# Antibody Fv variants against a DUF1327 domain-containing protein

An arginine on a strand of the target, a DUF1327 domain-containing protein, faced both chains of the starting antibody, with an acidic and a basic side chain nearby. All complexes described here were modeled, and their binding outcomes were predicted rather than measured.

Target sequence, possibly one domain of the protein: MAMEIEVGRITAYDNVNGQGILAEVAFKDYEKTQQNIIVDVLLPLDKGASLVEIEEKATEEAKRKLKELVSGF

Starting design: VH: QVQLVQSGAEVKKPGASVKVSCKASGYTFLDYYNNWMRQAPGQGLEWMGWIFPKYRVAKYADKFQGRVTFTLDTSISTAYMELSRLRSDDTAVYYCAREGQFRGYFDYWGQGTLVTVSS VL: DVVMTQSPLSLPVTLGQPASISCRSSQSLLLYGTSNGLHWYLQKPGQSPQLLIYKVSNRASGVPDRFSGSGSGTDFTLKISRVEAEDVGVYYCMQGAVEPYTFGQGTKLEIK

The two are predicted to dock like this:
């Protein structure tokens, strides 16, 4: 089964409520349906990180969260 | 039933600040983005930004950046919007709204809070 | 910013007749290549806005089936098959695909 992963909206924040990077990660079937799985992930704020590095970390964290969720089935 | 109840109307002078509350009930407060809009008298709607209670992440529309702050009291499922350095053109009804589960739309709205800024 | 343009801005309608409102966006509203971030609200006189239609064609809870939405990309339409007295108010389209989220100017529906 082939899966397409796209990192969408990325929001960096550093305020009185804390700091970090909030990212959306979409898991899409090759068949292009309206039924994507979208996972919100939170990453540490890394002001030296490139967009590519942030997207890679977001993808890794999203996969980890999904594995945890399905293990409880 | 989902409900958003806002604080009452306010009258302010130019240069002051206002803080509007939005108390949520009937749903899991942490799981939904809270958005703020305003509507000047006789005019359309303008998005001000959102806060996501789960991670306490706030995003502000560029127009309001530096003047608006969103805060939370999660113990009472309440969001707050504070707008500073008020001017007469900030006179509007301010709305909080819950963003729907798939994001980008507002499925429940507060009743609105009129803020009048007059010299 | 994505500009949302509604037409008409004023819509007098005879009770029981159909109504149609157009909304155009200055850019495509597709999200992740699969769904459009275009939504419709009704603001009845003296009330806050209420969601009518989300993601182009999905009726919100409690919305009668005489309301329908259609369109894709940049052109979208809200239709009311038979206008009733309680349908009076201002209709707004809104895009939630790109921040800042933006609303159309509104269409005031009145019974003539």
């Amino acid at each position: 089964m082939a899966m397409e992963i796209e990192v969408g909206r990325i929001t960096a924040y550093d305020n009185v409520n804390g700091q970090g990077i909030l990212a959306e990660v979409a898991f899409k079937d090759y068949e292009k349906t309206q039924q994507n799985i979208i996972v919100d992930v939170l990453l540490p704020l890394d002001k030296g990180a490139s967009l590519v590095e942030i997207e890679e970390k977001a993808t890794e964290e999203a996969k980890r969260k999904l594995k945890e969720l399905v293990s409880g089935f | 039933q989902v409900q958003l109840v806002q604080s009452g109307a306010e009258v302010k002078k130019p240069g002051a600040s206002v803080k509007v509350s939005c108390k949520a009930s009937g749903y899991t407060f942490l799981d939904y983005y809270n958005n703020w809009m305003r509507q000047a008298p006789g005019q359309g709607l303008e998005w001000m930004g959102w806060i996501f209670p789960k991670y306490r992440v706030a995003k502000y529309a560029d127009k309001f950046q530096g003047r608006v702050t969103f805060t939370l009291d999660t113990s009472i499922s309440t969001a707050y919007m504070e707008l500073s350095r008020l001017r007469s053109d900030d006179t509007a009804v301010y709305y909080c709204a819950r963003e729907g589960q798939f994001r980008g739309y507002f499925d429940y709205w507060g009743q609105g809070t009129l803020v009048t800024v007059s010299s | 910013d994505v500009v949302m343009t509604q037409s008409p801005l004023s819509l007098p309608v005879t009770l029981g007749q159909p109504a149609s409102i157009s909304c155009r966006s200055s850019q495509s509203l597709l999200l992740y290549g699969t769904s459009n971030g275009l939504h419709w609200y009704l603001q009845k006189p003296g009330q806050s806005p209420q969601l009518l239609i989300y993601k182009v064609s999905n009726r919100a809870s409690g919305v009668p089936d005489r309301f329908s939405g259609s369109g894709s990309g940049t052109d979208f339409t809200l239709k009311i098959s038979r206008v009733e007295a309680e349908d009076v108010g201002v209709y707004y389209c809104m895009q939630g695909a790109v921040e800042p989220y933006t609303f159309g100017q509104g269409t005031k529906l009145e019974i003539k």

Binder residues carry a VH or VL label, and unlabeled residues belong to the target. Numbering is sequential along each chain and follows no antibody scheme. Each variant was made from, and compared with, the working design, meaning the best so far.

## CDR-H2 and the light-chain contacts

VH Tyr55→Ile/VH Arg56→Gln ranked lower than the starting design. The tyrosine had rested against Leu22 and Leu42 and hydrogen-bonded to Lys65, while the arginine had touched Asn17. Isoleucine's side chain cannot make that hydrogen bond, a possible cost, although the variant could not be placed reliably.

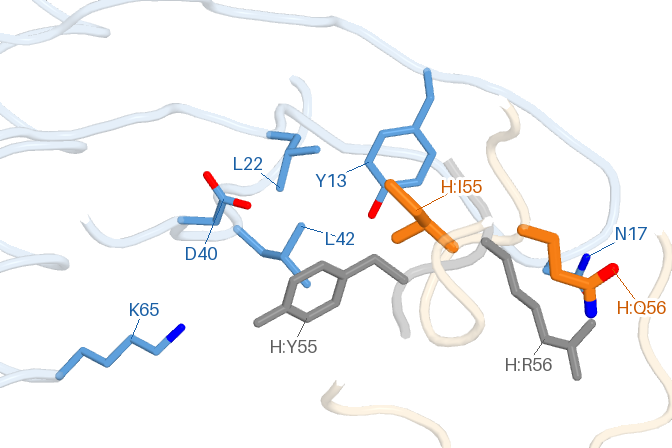
VH Tyr55→Ile/VH Arg56→Gln near Asn17, Leu22, Leu42 and Lys65, with old side chains gray, new ones orange and target residues blue. In every panel, a dashed line is a polar contact in that particular model; the description keeps to bonds found in a majority of the models.

The calculation also disfavored VH Arg56→His/VH Val57→Leu. The valine had sat against Tyr13 and Leu22, where a longer leucine may have fitted poorly. With an uncertain model and both mutations made together, neither could be singled out.

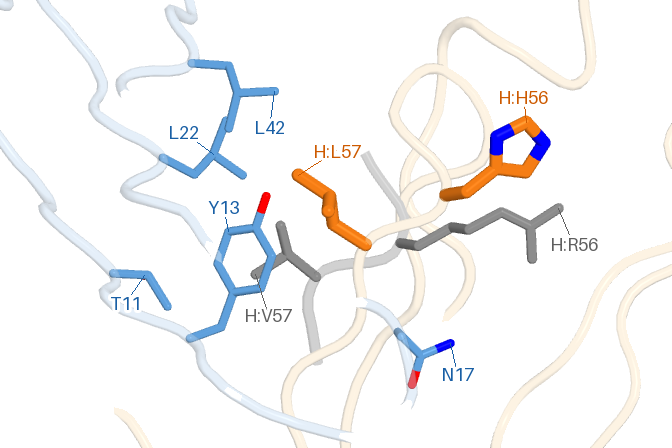
VH Arg56→His/VH Val57→Leu beside Tyr13, Asn17 and Leu22.

VH Ala58→Leu/VL Glu99→Tyr was expected to reduce affinity. The alanine had only grazed Asn15, whereas the CDR-L3 glutamate had formed a salt bridge with Arg9. Added bulk or lost charge could have mattered, but no dependable structure emerged.

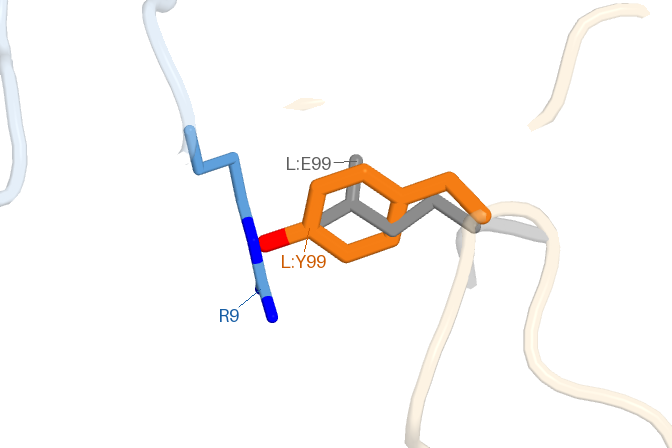
VL Glu99→Tyr beside Arg9, overlaid on the earlier design's pose.

VH Val57→Asn/VL Tyr32→Ser/VL Tyr101→Asp was predicted to be harmful. VL Tyr32, in CDR-L1, had covered Gly8, Ala26 and Ile38 and hydrogen-bonded to Glu24, and VL Tyr101 had hydrogen-bonded to Arg9. All the replacements offered less nonpolar surface, though their own contacts remained unresolved.

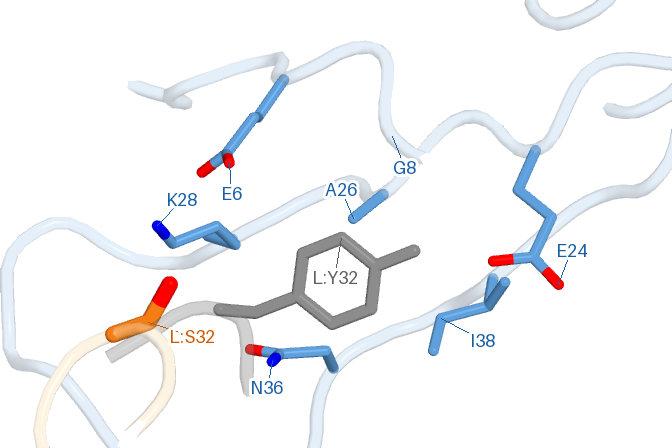
VL Tyr32→Ser near Gly8, Glu24, Ala26 and Ile38, overlaid on the earlier pose.

VH Tyr33→His/VL Gly96→Tyr/VL Glu99→Gln ranked lower too. The first two positions had only brushed Leu22 and Arg9, respectively. Glutamine removed the charge paired with Arg9, but the model was too uncertain to establish a cause.

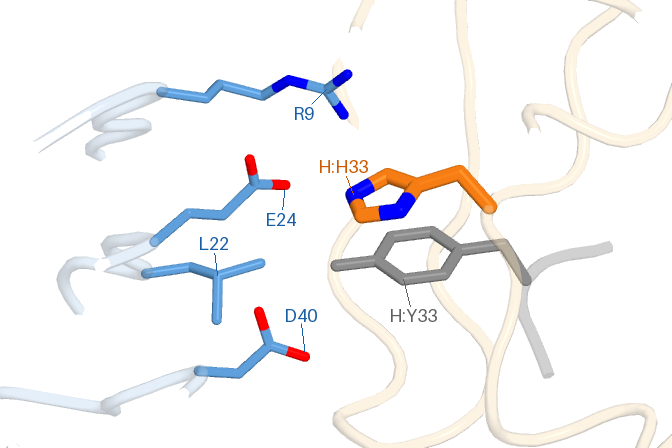
VH Tyr33→His among Arg9, Leu22, Glu24 and Asp40.

Reduced affinity was predicted for VH Tyr33→Met/VL Tyr32→His. The shorter histidine may have failed to reach Glu24, or CDR-H1 may have needed its aromatic ring. No reliable placement was available to distinguish these possibilities.

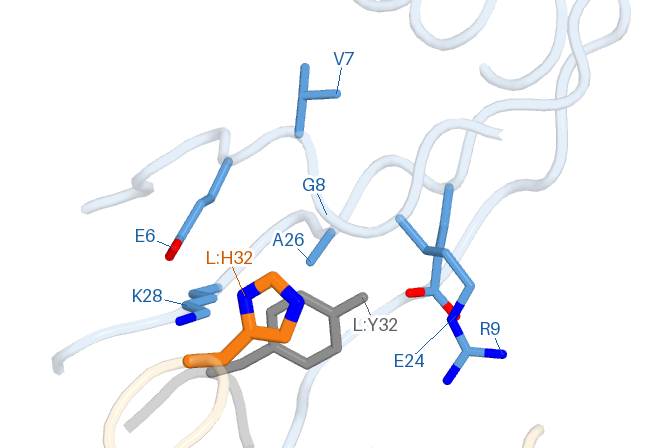
VL Tyr32→His near Gly8, Glu24, Ala26 and Lys28.

VH Trp50→Tyr/VH Tyr55→Leu was disfavored. It shrank the ring lying on Thr11 and removed the hydroxyl that had reached Lys65. Either loss could have loosened CDR-H2, although the new arrangement was uncertain.

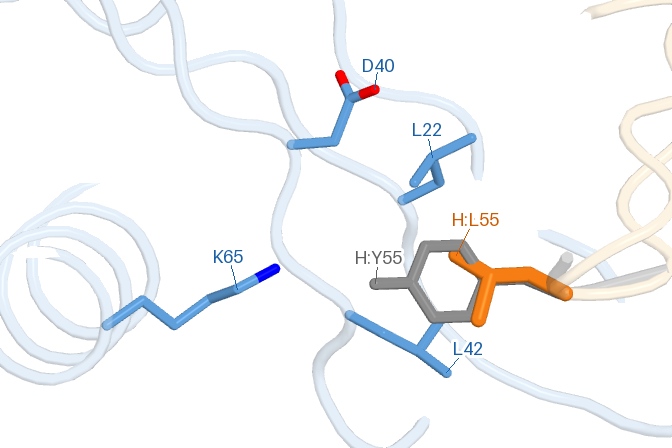
VH Tyr55→Leu near Leu22, Leu42 and Lys65, overlaid on the earlier pose.

On its own, VH Val57→Phe was predicted to be harmful. Its contacts could not be assigned, but the result suggested that the space beside Tyr13 and Leu22 suited a compact hydrophobic side chain better than a large ring.

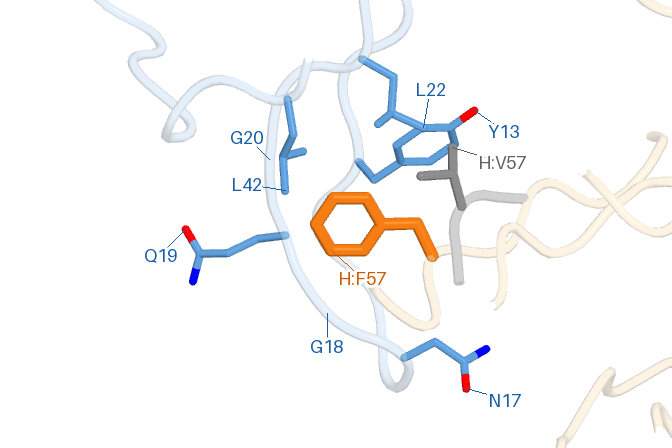
VH Val57→Phe beside Tyr13, Asn17 and Leu22.

VL Gly96→Trp/VL Ala97→Asp ranked about level with the starting design. Both positions went from glancing contact to backbone hydrogen bonds with Arg9, and the tryptophan lay against Arg9, Glu24 and Ile38 as the antibody shifted. The added contacts brought no evident advantage, so the starting sequence remained the working design.

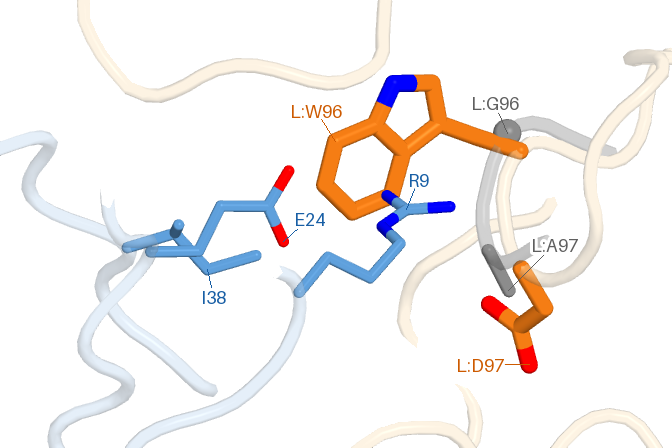
VL Gly96→Trp/VL Ala97→Asp near Arg9, Glu24 and Ile38, with the old binder overlaid on the new pose.

## The target's Asn17 loop and CDR-L1

VH Arg56→Gly/VL Tyr32→Gln ranked far higher and became the working design. Glycine kept only a light touch on Asn17, while glutamine traded the tyrosine's broad contacts for packing and a hydrogen bond with Glu6. Elsewhere, VH Arg103 settled against Arg9, and VL Glu99 lost its salt bridge. A small, flexible glycine may have let CDR-H2 fit the target loop better, but neither mutation was tested alone.

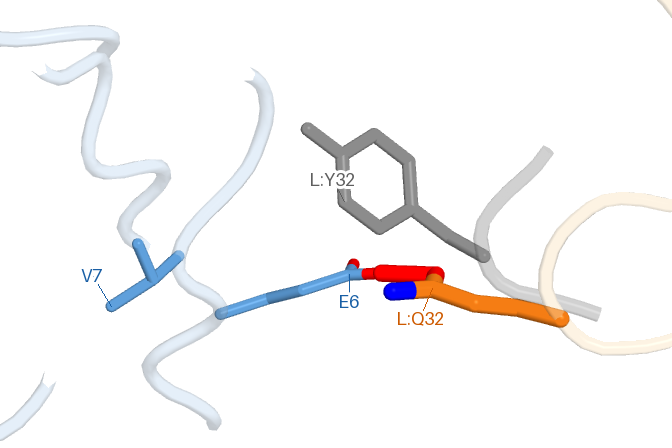
VL Tyr32→Gln near Glu6 and Val7, with the old binder overlaid on the new pose.

Against this new working design, VH Ile51→Ser/VH Ala58→Leu was disfavored. The alanine had by now made a backbone hydrogen bond to Asn15 and rested on Asn17. Leucine merely skimmed Asn15, and serine lost the isoleucine's faint contact with Asn17. The antibody shifted and VH Tyr60 left Asn15, suggesting a poorer fit along the loop.

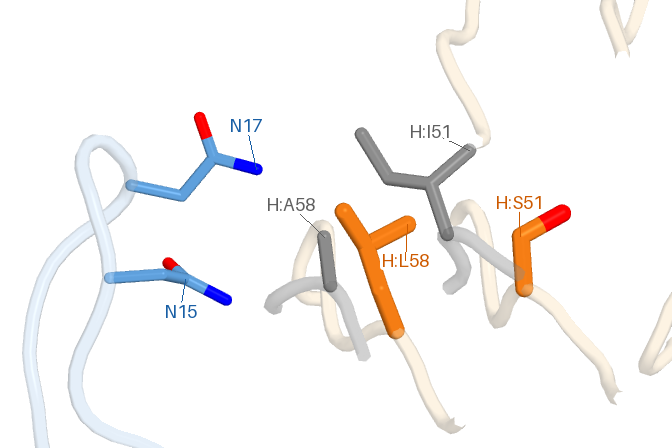
VH Ile51→Ser/VH Ala58→Leu beside Asn15 and Asn17.

## CDR-H3 and the target strands

VH Gly104→Glu was expected to enhance affinity and was carried forward. Where glycine had scarcely reached Arg9, glutamate formed a salt bridge. Arg9 also gained a salt bridge with VH Glu99 and contact with VH Tyr33, while losing its packing with VH Arg103 and a backbone hydrogen bond with VL Gly96. Extra negative charge plausibly suited the arginine, directly or through this rearrangement.

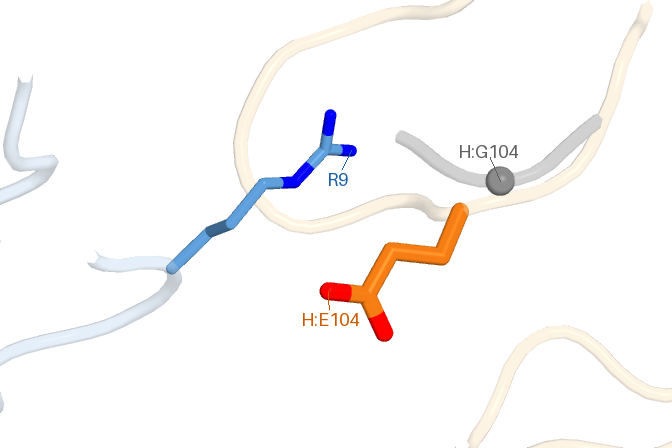
VH Gly104→Glu beside Arg9.

VH Phe102→His ranked lower. Phenylalanine had spread across Glu6, Val7, Gly8, Glu24, Val25, Ala26 and Ile38, with a backbone hydrogen bond to Glu24. Histidine held no stable contact, probably because its smaller, more polar ring was a poor match for this strand surface.

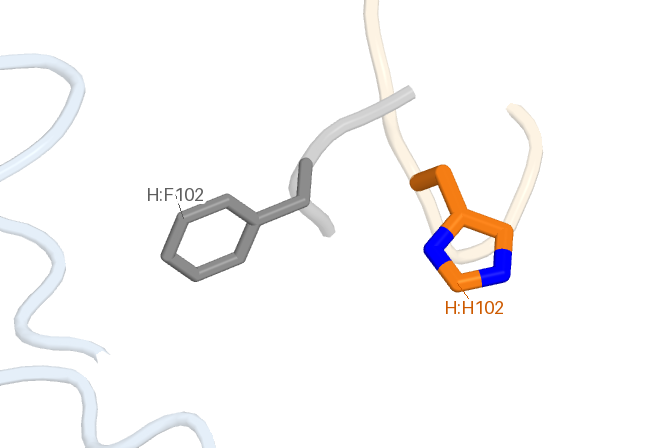
VH Phe102→His, with the old binder overlaid on the new pose and no target residue near enough to draw.

The calculation favored VH Lys59→Arg/VH Gln101→Lys/VL Glu99→Asp, and all three mutations entered the working design. VH Lys101 kept the glutamine's contact with Ile38, added one with Glu24 and formed a salt bridge with Asp40. VH Arg59 lay on Thr11 as lysine had, while VL Asp99 lost a marginal contact with Arg9. The new charge pair was a plausible but unisolated source of the gain, which came even though VH Glu104 lost its salt bridge.

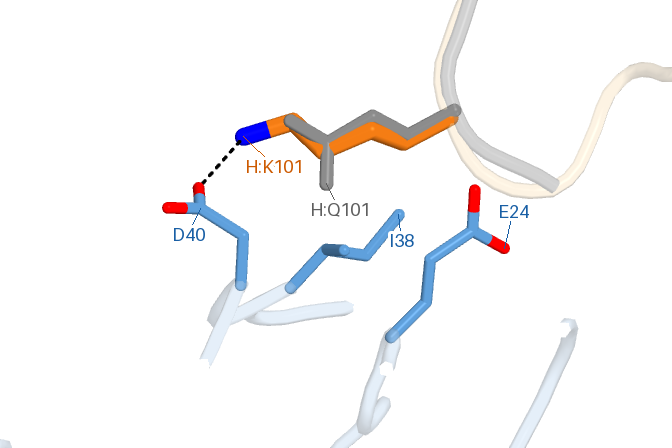
VH Gln101→Lys near Glu24, Ile38 and Asp40.

## CDR-H1 and CDR-H2

VH Ala58→Lys was predicted to be harmful. Lysine lost the backbone hydrogen bond to Asn15 and only grazed Asn17. VH Arg59 also left Thr11, VH Tyr60 left Asn15, and VH Tyr55 lost its hydrogen bond to the Asp40 backbone. A long side chain here appeared to unsettle its neighbors, consistent with the earlier leucine variants.

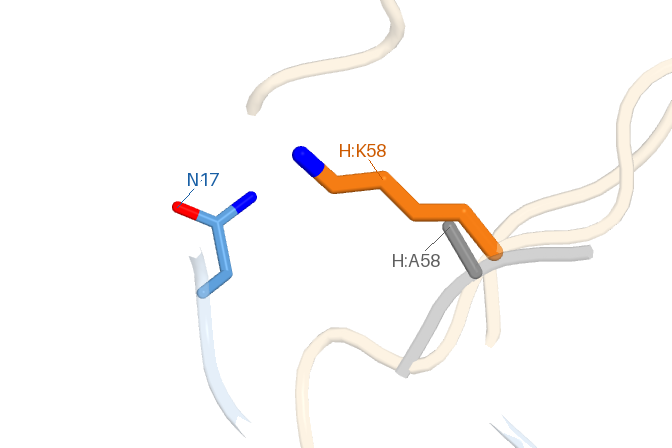
VH Ala58→Lys beside Asn17.

VH Tyr33→Met/VH Ala58→Met/VH Arg59→Ser ranked far lower. The tyrosine had lain against Arg9 and hydrogen-bonded to Glu24, a role that methionine could hardly fill. The variant also enlarged the residue by Asn17 and shortened the one on Thr11. Without a trustworthy model or single mutations, the loss could not be apportioned.

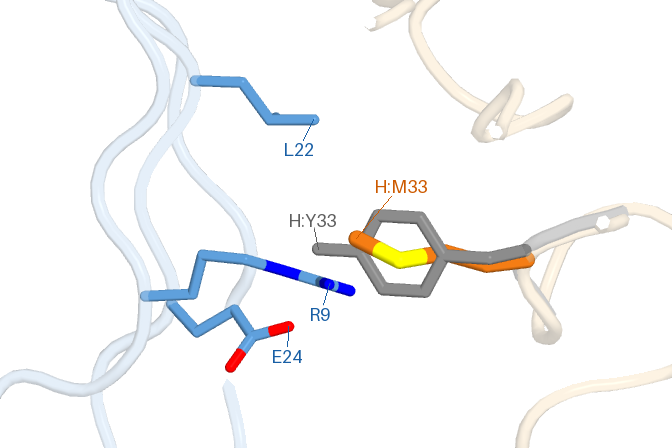
VH Tyr33→Met near Arg9, Leu22 and Glu24, overlaid on the earlier pose.

A large drop in affinity was predicted for VH Tyr55→Phe/VH Val57→Leu. Phenylalanine kept the ring but lacked the hydroxyl that had bonded to Asp40 and Lys65, and leucine may have crowded Tyr13 and Leu22. Both explanations remained tentative because the complex could not be modeled with confidence.

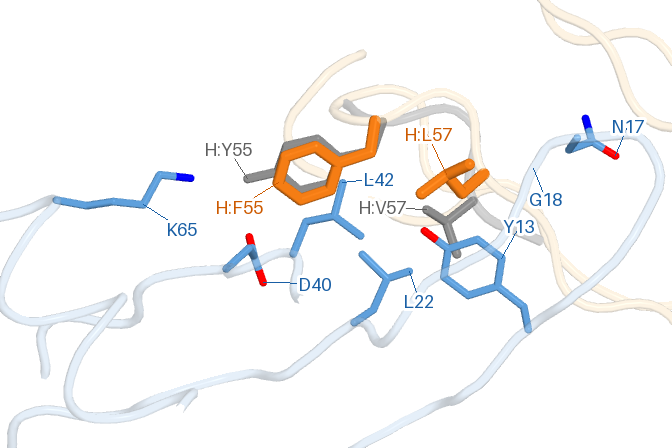
VH Tyr55→Phe/VH Val57→Leu near Tyr13, Leu22, Asp40 and Lys65.

## The whole interface

The best design carried VH Arg56→Gly/VH Lys59→Arg/VH Gln101→Lys/VH Gly104→Glu and VL Tyr32→Gln/VL Glu99→Asp. It ranked far higher than the start, and its interface was confidently modeled.

Final design: VH: QVQLVQSGAEVKKPGASVKVSCKASGYTFLDYYNNWMRQAPGQGLEWMGWIFPKYGVARYADKFQGRVTFTLDTSISTAYMELSRLRSDDTAVYYCAREGKFREYFDYWGQGTLVTVSS VL: DVVMTQSPLSLPVTLGQPASISCRSSQSLLLQGTSNGLHWYLQKPGQSPQLLIYKVSNRASGVPDRFSGSGSGTDFTLKISRVEAEDVGVYYCMQGAVDPYTFGQGTKLEIK

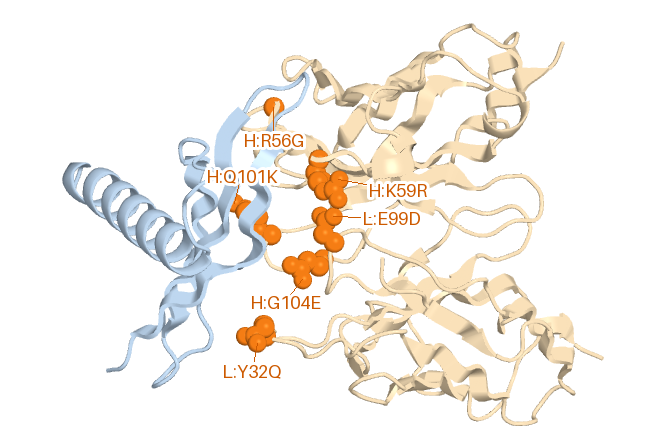
The final complex, with the target pale blue, the binder pale orange and side chains that differ from the start as orange spheres.

The predictions favored an interface carried mainly by VH, with aromatic side chains on the target strands: VH Phe102 over Gly8, Ala26 and Ile38, VH Trp50 on Thr11, and VH Phe52 on Leu22. VH Tyr33 and VH Tyr55 combined packing with hydrogen bonds to charged residues.

They also favored complementary charge, with VH Glu99 facing Arg9 and VH Lys54 and VH Lys101 facing Asp40. Glutamate at VH 104 was predicted to help, although its own salt bridge did not persist, and VL Tyr101 supplied a hydrogen bond to Arg9.

Near Tyr13 and the Asn15 to Asn17 loop, the preferred design used small residues: VH Val57 for packing, and VH Gly56 and VH Ala58 for backbone hydrogen bonds, supported by framework VH Tyr60. The predictions argued against bulk at VH 57 or VH 58 and a polar ring at VH 102. They also discouraged replacing VH Tyr33 or VH Tyr55, though that evidence came only from combined mutations.